The starting design is a 76-residue minibinder that rests its second and third helices against a putative pyridoxamine 5'-phosphate oxidase domain protein from Corynebacterium phocae. All structures and changes in binding described here are computed, and none has been measured.

Target sequence: MKPLALELVSALQLGNAIWFQRDPPFPSQVPHIFIIVGKMNDSFLCVHATSQIERSEQRIRGLCHTKDDPSKTYVVAGPEDSCLLSKTSLIDGNQVWALKAEELVEGYIKPAAGVAEPELLQRITGAIRKSDRHSPRVKKAVGSQF

Starting binder: MSDEEEKAMLIEELRKLSNKVEERRKTASGKMKQKLRKLEVYLALVMYVIEISPDMEVIRRLVRMVKELYREVMSQ

The two are predicted to dock like this:
């Protein structure tokens, strides 16, 4: 089962997305879209989209993980920006998930509607790079082909 | 046969296996139900990879592996 999981996720690429749900610390109340934005070591780097925009904005502004404007560390996008989104959503660039192959399989619910658009990936990558939560290695890995 | 024809055939084959797993899961309980649910996830993921991957060798390997898992689980 582990060899199958490893082989399966080795076929995934930058911008591929799935509906995903696992127990805490992941967003666990409902499935969320997770977007692959990079790879580091044996882990995929992912971000998730939430419809809790105002709550997320308040949290991000309060924690303020940047010397710049905290609004530059997240992306607000909707169906007009991405086929992945059925409604206006927030993607928090301060929160990057490192998921091994087994974790992606265990939390998988269903495929997303498509692949993240290059423009959306650029916005997400920029938001991640603005956050002081991430190491230089993570910032280098996001947005890079693997 | 072409890669696209092969993909369509493989997806249809895996969909038939997935339907059999679903049928059995509906009457299963306990750990067996959990095994069947996980097998359904693997079948769904392999079908997804067939749709997005250009690499037929990876696809054939994944299909072989998930069929082996299917036979192992369904024989219990």
């Amino acid at each position: 089962m582990k060899p199958l999981a490893l082989e399966l996720v080795s076929a995934l690429q930058l911008g591929n997305a799935i509906w995903f749900q696992r127990d805490p610390p992941f967003p666990s109340q409902v499935p969320h879209i997770f977007i692959i934005v990079g790879k580091m070591n044996d882990s995929f780097l992912c971000v998730h989209a939430t419809s809790q925009i105002e709550r997320s904005e308040q949290r991000i502004r309060g924690l303020c993980h940047t010397k710049d404007d905290p609004s530059k560390t997240y992306v607000v996008a909707g169906p007009e920006d991405s086929c992945l989104l059925s409604k206006t959503s927030l993607i928090d660039g301060n929160q990057v998930w490192a998921l091994k192959a087994e974790e992606l399989v265990e939390g998988y619910i269903k495929p997303a509607a498509g692949v993240a658009e290059p423009e959306l990936l650029q916005r997400i990558t920029g938001a991640i790079r603005k956050s002081d939560r991430h190491s230089p290695r993570v910032k280098k890995a996001v947005g890079s082909q693997f | 046969m072409s890669d696209e024809e092969e993909k369509a055939m493989l997806i249809e084959e895996l969909r038939k296996l997935s339907n059999k797993v679903e049928e059995r899961r509906k009457t299963a309980s306990g750990k067996m139900k959990q095994k069947l649910r996980k097998l359904e996830v693997y079948l769904a993921l392999v079908m997804y990879v067939i749709e997005i991957s250009p690499d037929m060798e990876v696809i054939r390997r994944l299909v072989r592996m998930v069929k082996e898992l299917y036979r192992e689980v369904m024989s219990q």

On the binder's second helix, Tyr42 hydrogen-bonds to the backbone of the target's Met1 and lies against Leu4, Ala5, Leu8 and Val105. Binder Val41, Leu45 and Tyr48 cover the target's Tyr108 and Pro111. From the third helix, Leu62, Met65 and Val66 meet the target's N-terminal helix, while Arg61 forms a salt bridge with its Glu7. Each step mutates the best design so far and is compared with it.

Problem: What is the predicted effect of Y42A and A44L on binding?

Solution: Negative. Alanine removes the ring and hydroxyl that Tyr42 presents to the target's N-terminus, while leucine adds bulk where Ala44 only grazes target Tyr108. The model cannot place this variant reliably, so its contacts are unknown and either mutation could be responsible.

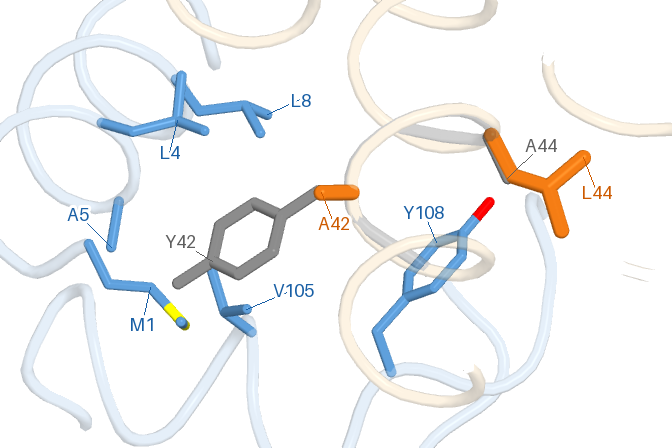
Y42A and A44L overlaid on the earlier pose near target Met1, Leu4 and Tyr108, with old side chains gray, new ones orange and target residues blue. Here and below, any dashes link polar atoms that lie close in one sampled model; a bond that most other predictions lack is treated as absent in the text.

Problem: What are Y42V, A44I and L69V expected to do to binding?

Solution: They impair it, and the predicted pose becomes uncertain. All three introduce β-branched side chains, which tend to suit helices poorly. Valine also has less reach than Tyr42 or Leu69, both of which touch target Met1 in the starting design.

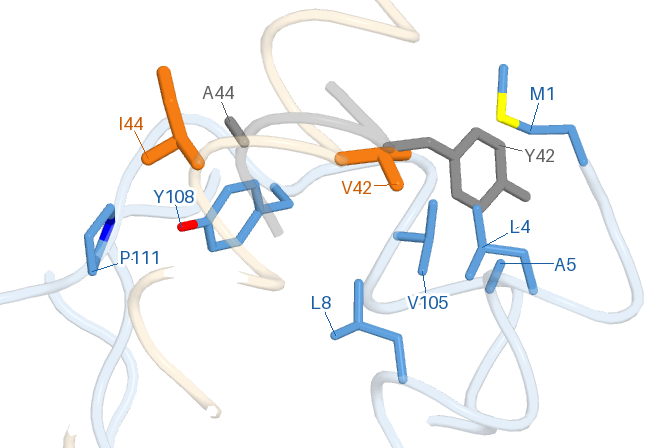
Y42V and A44I beside target Met1, Leu4, Leu8 and Tyr108.

Problem: Does predicted binding rise after E22Q, S29K and Y42N?

Solution: No, it stays about flat. Binder positions 22 and 29 have no stable contact with the target before or after. Asn42 keeps only the packing against target Leu4, giving up the hydrogen bond to Met1, and binder Leu45 loses touch with target Val105. This suggests that the tyrosine is dispensable despite its broad footprint. The starting design remains the best design so far.

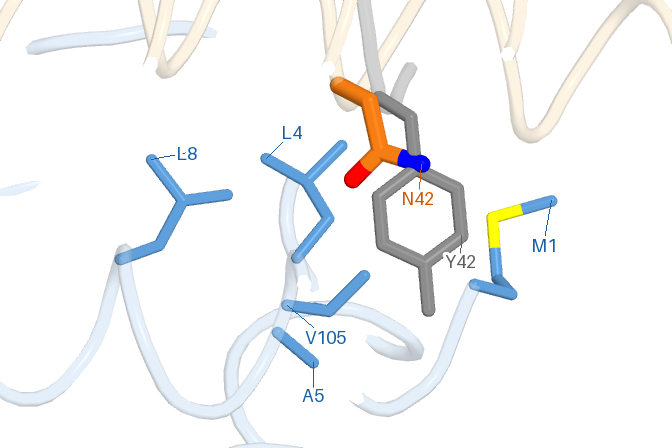
Y42N among target Met1, Leu4, Ala5, Leu8 and Val105.

Problem: Is the combination of K38I, Y42R and M65L favourable for predicted binding?

Solution: It is unfavourable, and no trustworthy pose emerges. Lys38 originally lies against target Met1, and Met65 against Pro3, Leu4 and Glu7. Their branched replacements may fit less well, or arginine's charged head may sit awkwardly by the target's leucines.

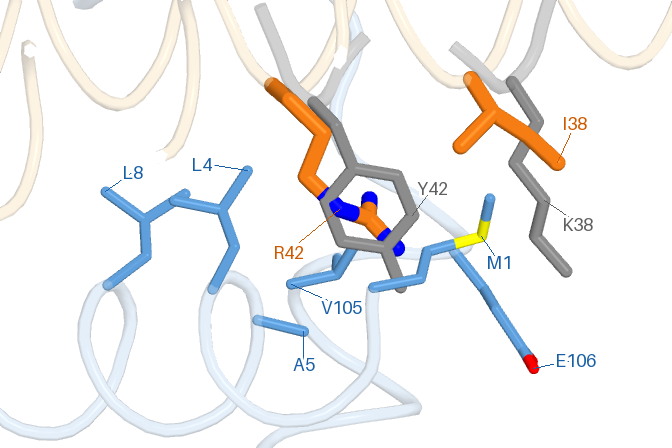
Y42R and K38I near target Met1, Leu4, Val105 and Glu106.

Problem: What would you expect V41I and V46R to do to binding strength?

Solution: Probably weaken it, says the model, which cannot settle on a placement. Isoleucine adds just one carbon where Val41 meets target Tyr108. The bigger change is at 46, where a valine that skims target Leu8 becomes long and charged, plausibly a poor match for that greasy neighbour.

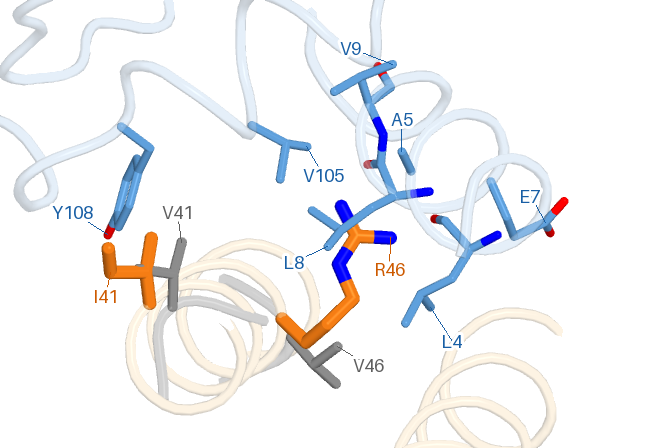
V41I and V46R laid onto the earlier pose near target Leu8 and Tyr108.

Problem: How do V41W and M65Y affect modelled binding?

Solution: Negatively. Val41 already reaches target Tyr108, and the flexible Met65 already lies along Leu4 and Glu7. Large rigid rings may crowd these spots, though without a dependable pose that remains an inference.

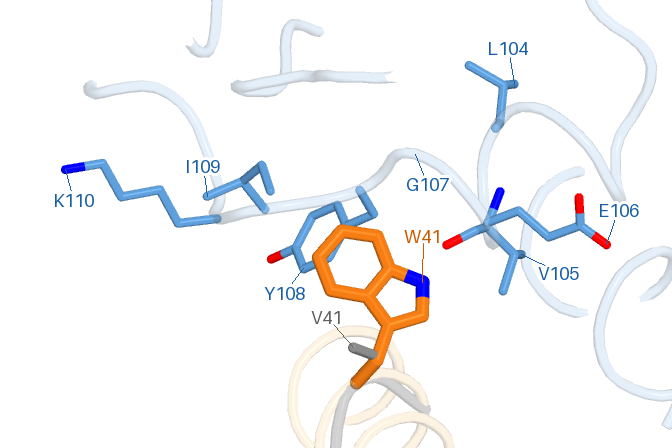
V41W superimposed on the earlier pose beside target Val105, Tyr108 and Ile109.

Problem: What do Y42W, L45I and L62H do to computed binding?

Solution: They impair it, leaving the arrangement of the complex in doubt. Leu45 and Leu62 both pack against target Leu8. Isoleucine moves the branch point of one toward the backbone, and histidine makes the other polar, so this hydrophobic patch may suffer even with a larger ring at 42.

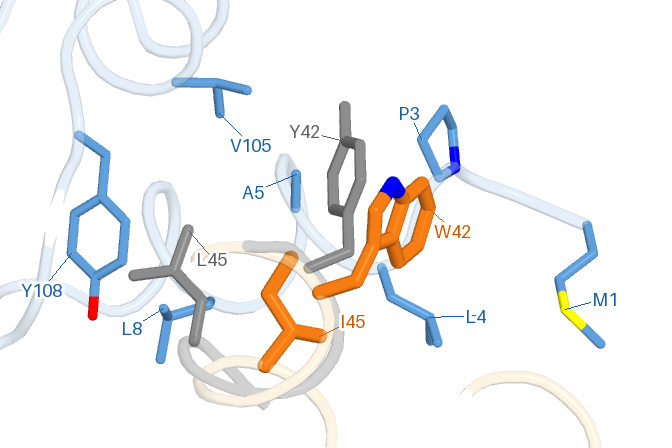
Y42W and L45I with target Leu4, Leu8, Val105 and Tyr108.

Problem: Is binding predicted to rise after V41M, A44Y and V49Y?

Solution: No, it falls. Three small side chains on the second helix grow at once: Val41 and Ala44 by target Tyr108, and Val49 by Leu8 and Ala11. The extra volume may hold the helix off the surface, but no reliable pose is available to confirm this.

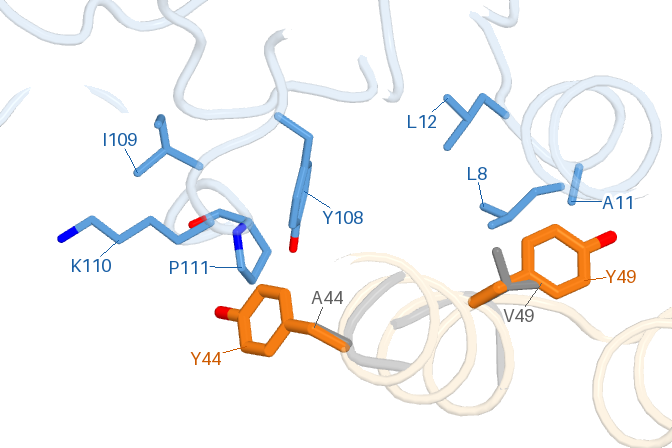
A44Y and V49Y placed on the earlier pose near target Leu8, Ala11, Tyr108 and Pro111.

Problem: Are R61W and V66S predicted to be favourable or unfavourable for binding?

Solution: Unfavourable, with no convincing docked structure. Tryptophan cannot replace Arg61's salt bridge to target Glu7, and serine offers little of the nonpolar surface that Val66 sets against target Leu4. Either could account for the result.

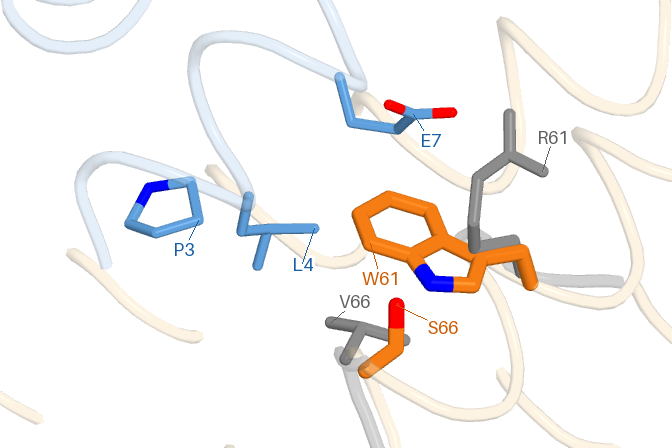
R61W and V66S overlaid on the earlier pose by target Pro3, Leu4 and Glu7.

Problem: What, if anything, should Y42E and R61P do to the strength of binding?

Solution: Probably weaken it, according to a prediction that yields no firm pose. Glutamate replaces a ring that lies on hydrophobic target residues with a negative charge. Proline removes the partner for target Glu7 and, lacking a backbone NH, may also distort the binder's third helix.

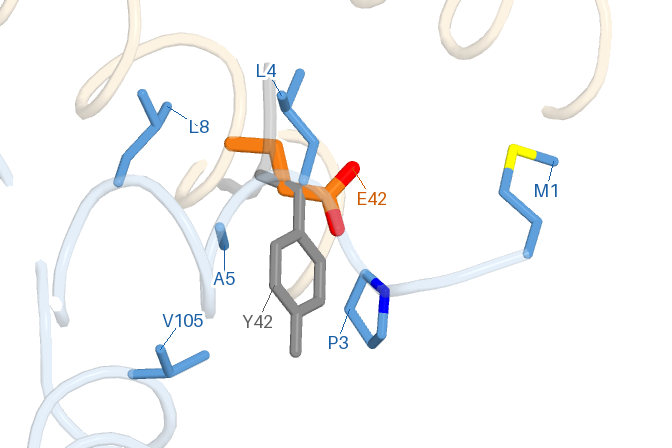
Y42E near target Met1, Leu4, Leu8 and Val105.

Problem: What is the computed effect of Y42F, L45I and R61I on binding?

Solution: Negative. Phenylalanine drops the hydroxyl at 42, but asparagine has already suggested that the hydrogen bond to target Met1 can go. Reshaping Leu45 or removing the charge opposite target Glu7 seems a likelier cause, although the variant's own placement is unresolved.

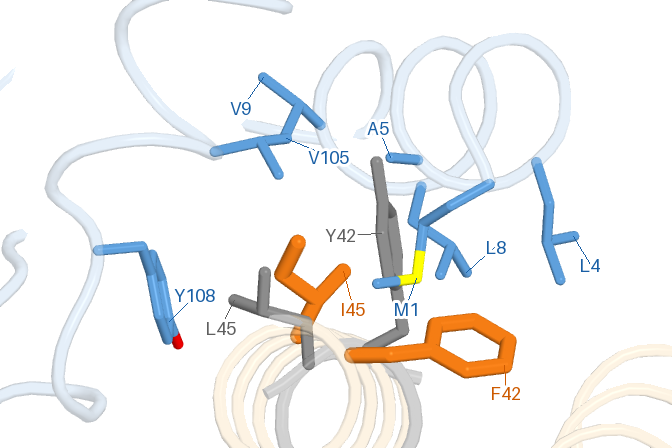
Y42F and L45I beside target Met1, Leu8, Val105 and Tyr108.

Problem: How should V46Q, I52E and R61H change binding?

Solution: They are predicted to impair it. Val46 lightly touches target Leu8, and Ile52 brushes Leu12 and Asn16; both become strongly polar. Histidine is shorter than arginine and mostly uncharged, making it a weak partner for target Glu7. The pose is too uncertain to tell these effects apart.

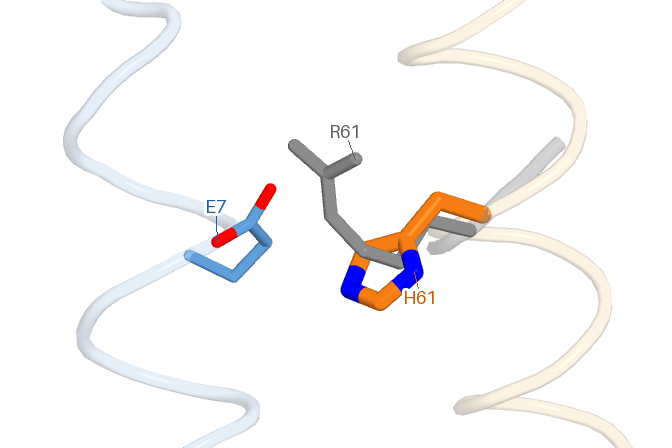
R61H laid onto the earlier pose opposite target Glu7.

Problem: Does modelled binding go up with V41T, L45I and R61Y?

Solution: No, it goes down, and the binder finds no clear position. Threonine puts a hydroxyl where Val41 offers a methyl to target Tyr108. The other mutations again alter the Leu45 packing and rule out the salt bridge to target Glu7.

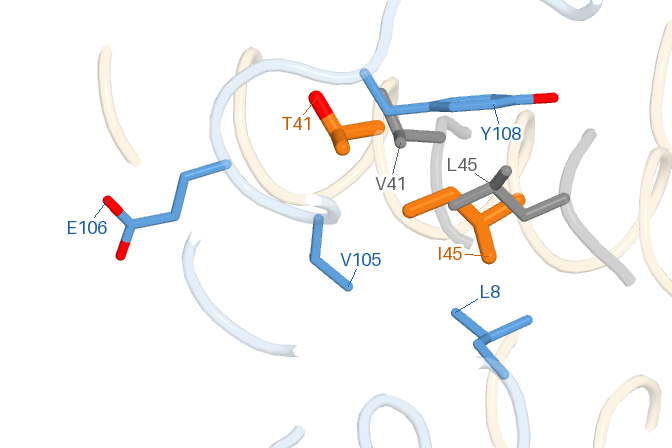
L45I and V41T near target Leu8, Val105 and Tyr108.

Problem: Does the prediction favour or disfavour L45I together with M65D?

Solution: It disfavours them and gives no secure pose. Aspartate brings a negative charge to where Met65 touches target Leu4 and the likewise negative Glu7, so repulsion is plausible. L45I keeps appearing in poorer variants, but never alone, so its own cost is unknown.

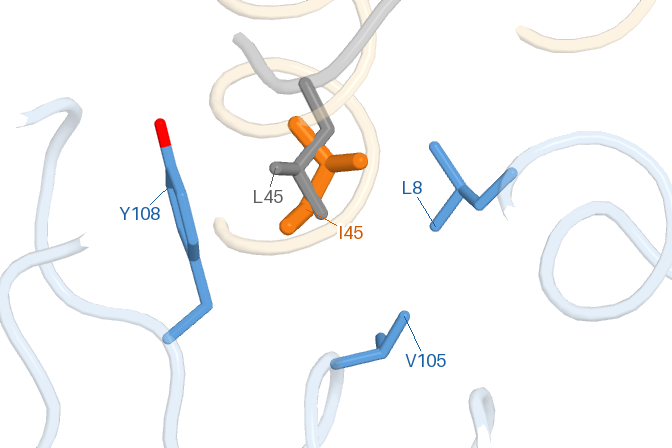
L45I among target Leu8, Val105 and Tyr108.

Problem: What might V58I, L62P and V66T do to binding strength?

Solution: Probably weaken it; the modelled complex is again ill-defined. Val58 has no lasting target contact. Proline may kink the third helix just where Leu62 meets target Glu7 and Leu8, while threonine adds polarity at Val66's contact with Leu4.

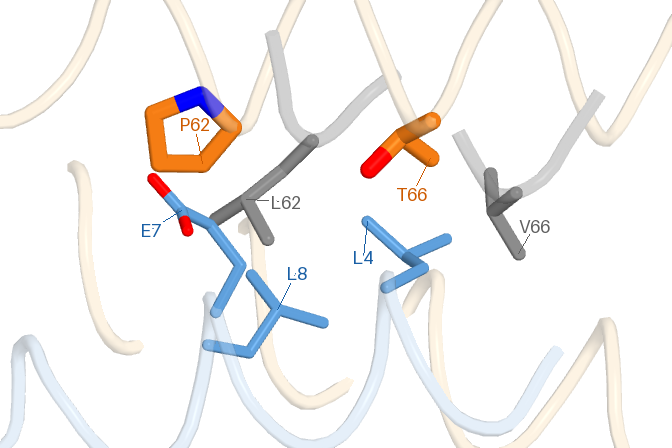
L62P and V66T facing target Leu4, Glu7 and Leu8.

Problem: What effect are Y42K and V46T predicted to have on binding?

Solution: Positive. Lys42 gives up the hydrogen bond to target Met1 but still packs against Leu4, Leu8 and Val105, presumably through its hydrocarbon stem. Thr46, similar in size to valine, now sits properly against Leu8. Elsewhere, binder Tyr48 gains contact with target Leu12, Lys38 leaves Met1, and Arg61 keeps its salt bridge to Glu7 but no longer packs against it.

The helix may be settling a little differently, though neither mutation can take the credit alone. Both carry forward into the new best design so far.

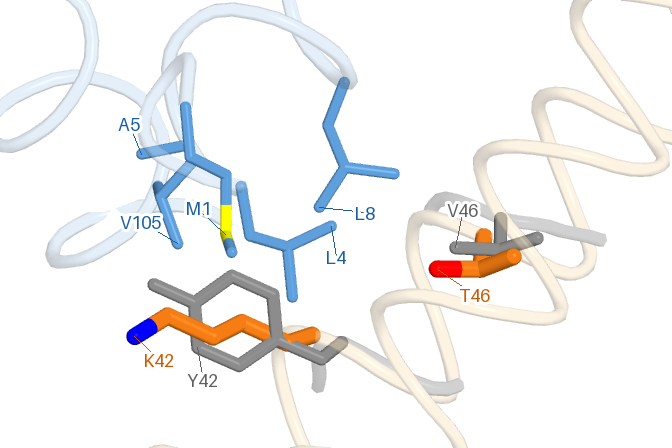
Y42K and V46T with target Met1, Leu4, Leu8 and Val105.

Problem: What do A44E, V49R and R61W do to predicted binding?

Solution: They impair it severely, and no credible pose remains. Charges replace Ala44, at the edge of target Tyr108, and Val49, which rests on Ala11. Burying them would probably be costly, and tryptophan again forfeits the salt bridge to target Glu7.

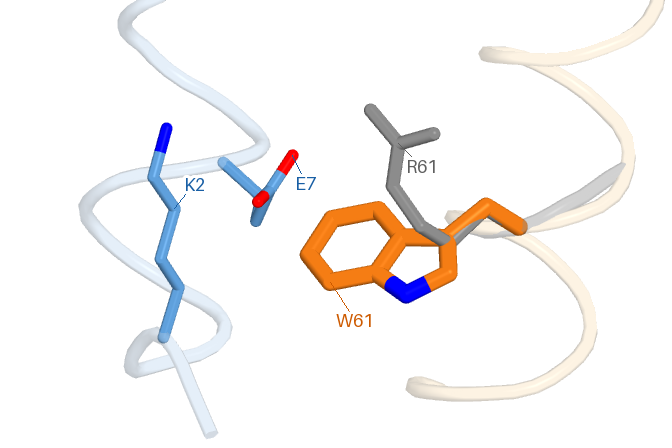
R61W superimposed on the earlier pose near target Lys2 and Glu7.

Problem: Does computed binding rise after R25K, Q34E and I52T?

Solution: Yes, by a large margin. Ile52 only skims target Ala11, Leu12 and Asn16, whereas Thr52 packs against Asn16 and hydrogen-bonds to it. Binder Tyr48 also gains packing with Asn16 and a hydrogen bond to the backbone of target Gly114, and Ala44 now meets Pro111.

A small, uncharged hydroxyl seems to suit the asparagine's amide, which would also fit the poorer result of the variant carrying glutamate here. Positions 25 and 34 make no steady target contact before or after, so I52T is the likeliest contributor, but it is not tested alone. All three mutations are kept.

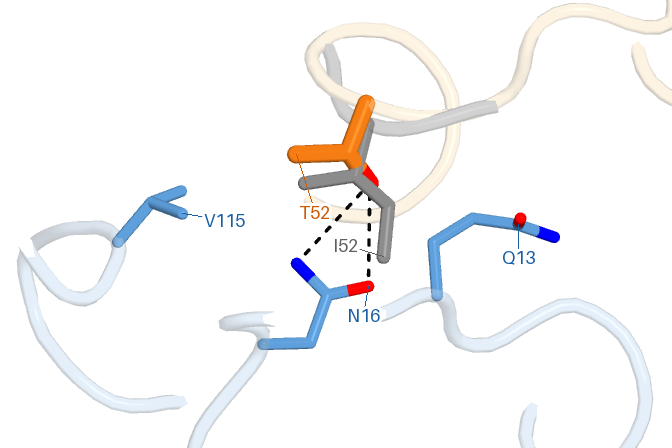
I52T near target Gln13, Asn16 and Val115, with the old binder laid onto the new pose.

The best design overall carries R25K, Q34E, Y42K, V46T and I52T. It is predicted to bind far better than the start, with a confidently modelled interface.

Final binder: MSDEEEKAMLIEELRKLSNKVEERKKTASGKMKEKLRKLEVKLALTMYVIETSPDMEVIRRLVRMVKELYREVMSQ

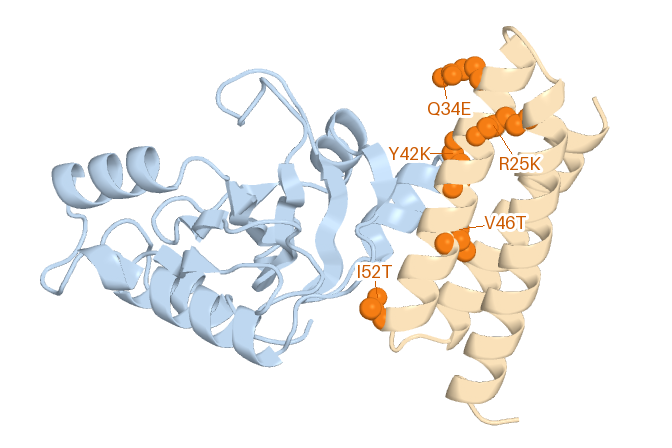
The final complex, with the target pale blue, the binder pale orange and side chains that differ from the start as orange spheres.

For this target, the predictions favour a closely fitted hydrophobic centre. Binder Leu45 spans target Leu8, Tyr108 and Pro111, supported by compact side chains at Val41, Ala44, Thr46 and Val49. Binder Leu62, Met65 and Val66 cover the target helix around Leu4 and Leu8. Position 42 needs no ring: lysine serves in the final design, where it packs only against target Leu4.

Around that centre, the predictions favour well-matched polar partners. Arg61 supplies a positive charge for target Glu7, and Thr52 a hydroxyl for Asn16, with binder Pro54 resting on Gln13. Tyr48 packs against target Leu12, Asn16, Pro111 and Gly114 and hydrogen-bonds to the backbones of Ala17 and Gly114.

The things to avoid are bulk or charge at the small positions of the second helix, polar replacements for the third helix's hydrophobic residues, proline within that helix, and loss of Arg61. Since every poorer variant combines mutations, these are patterns in the predictions rather than verdicts on single residues.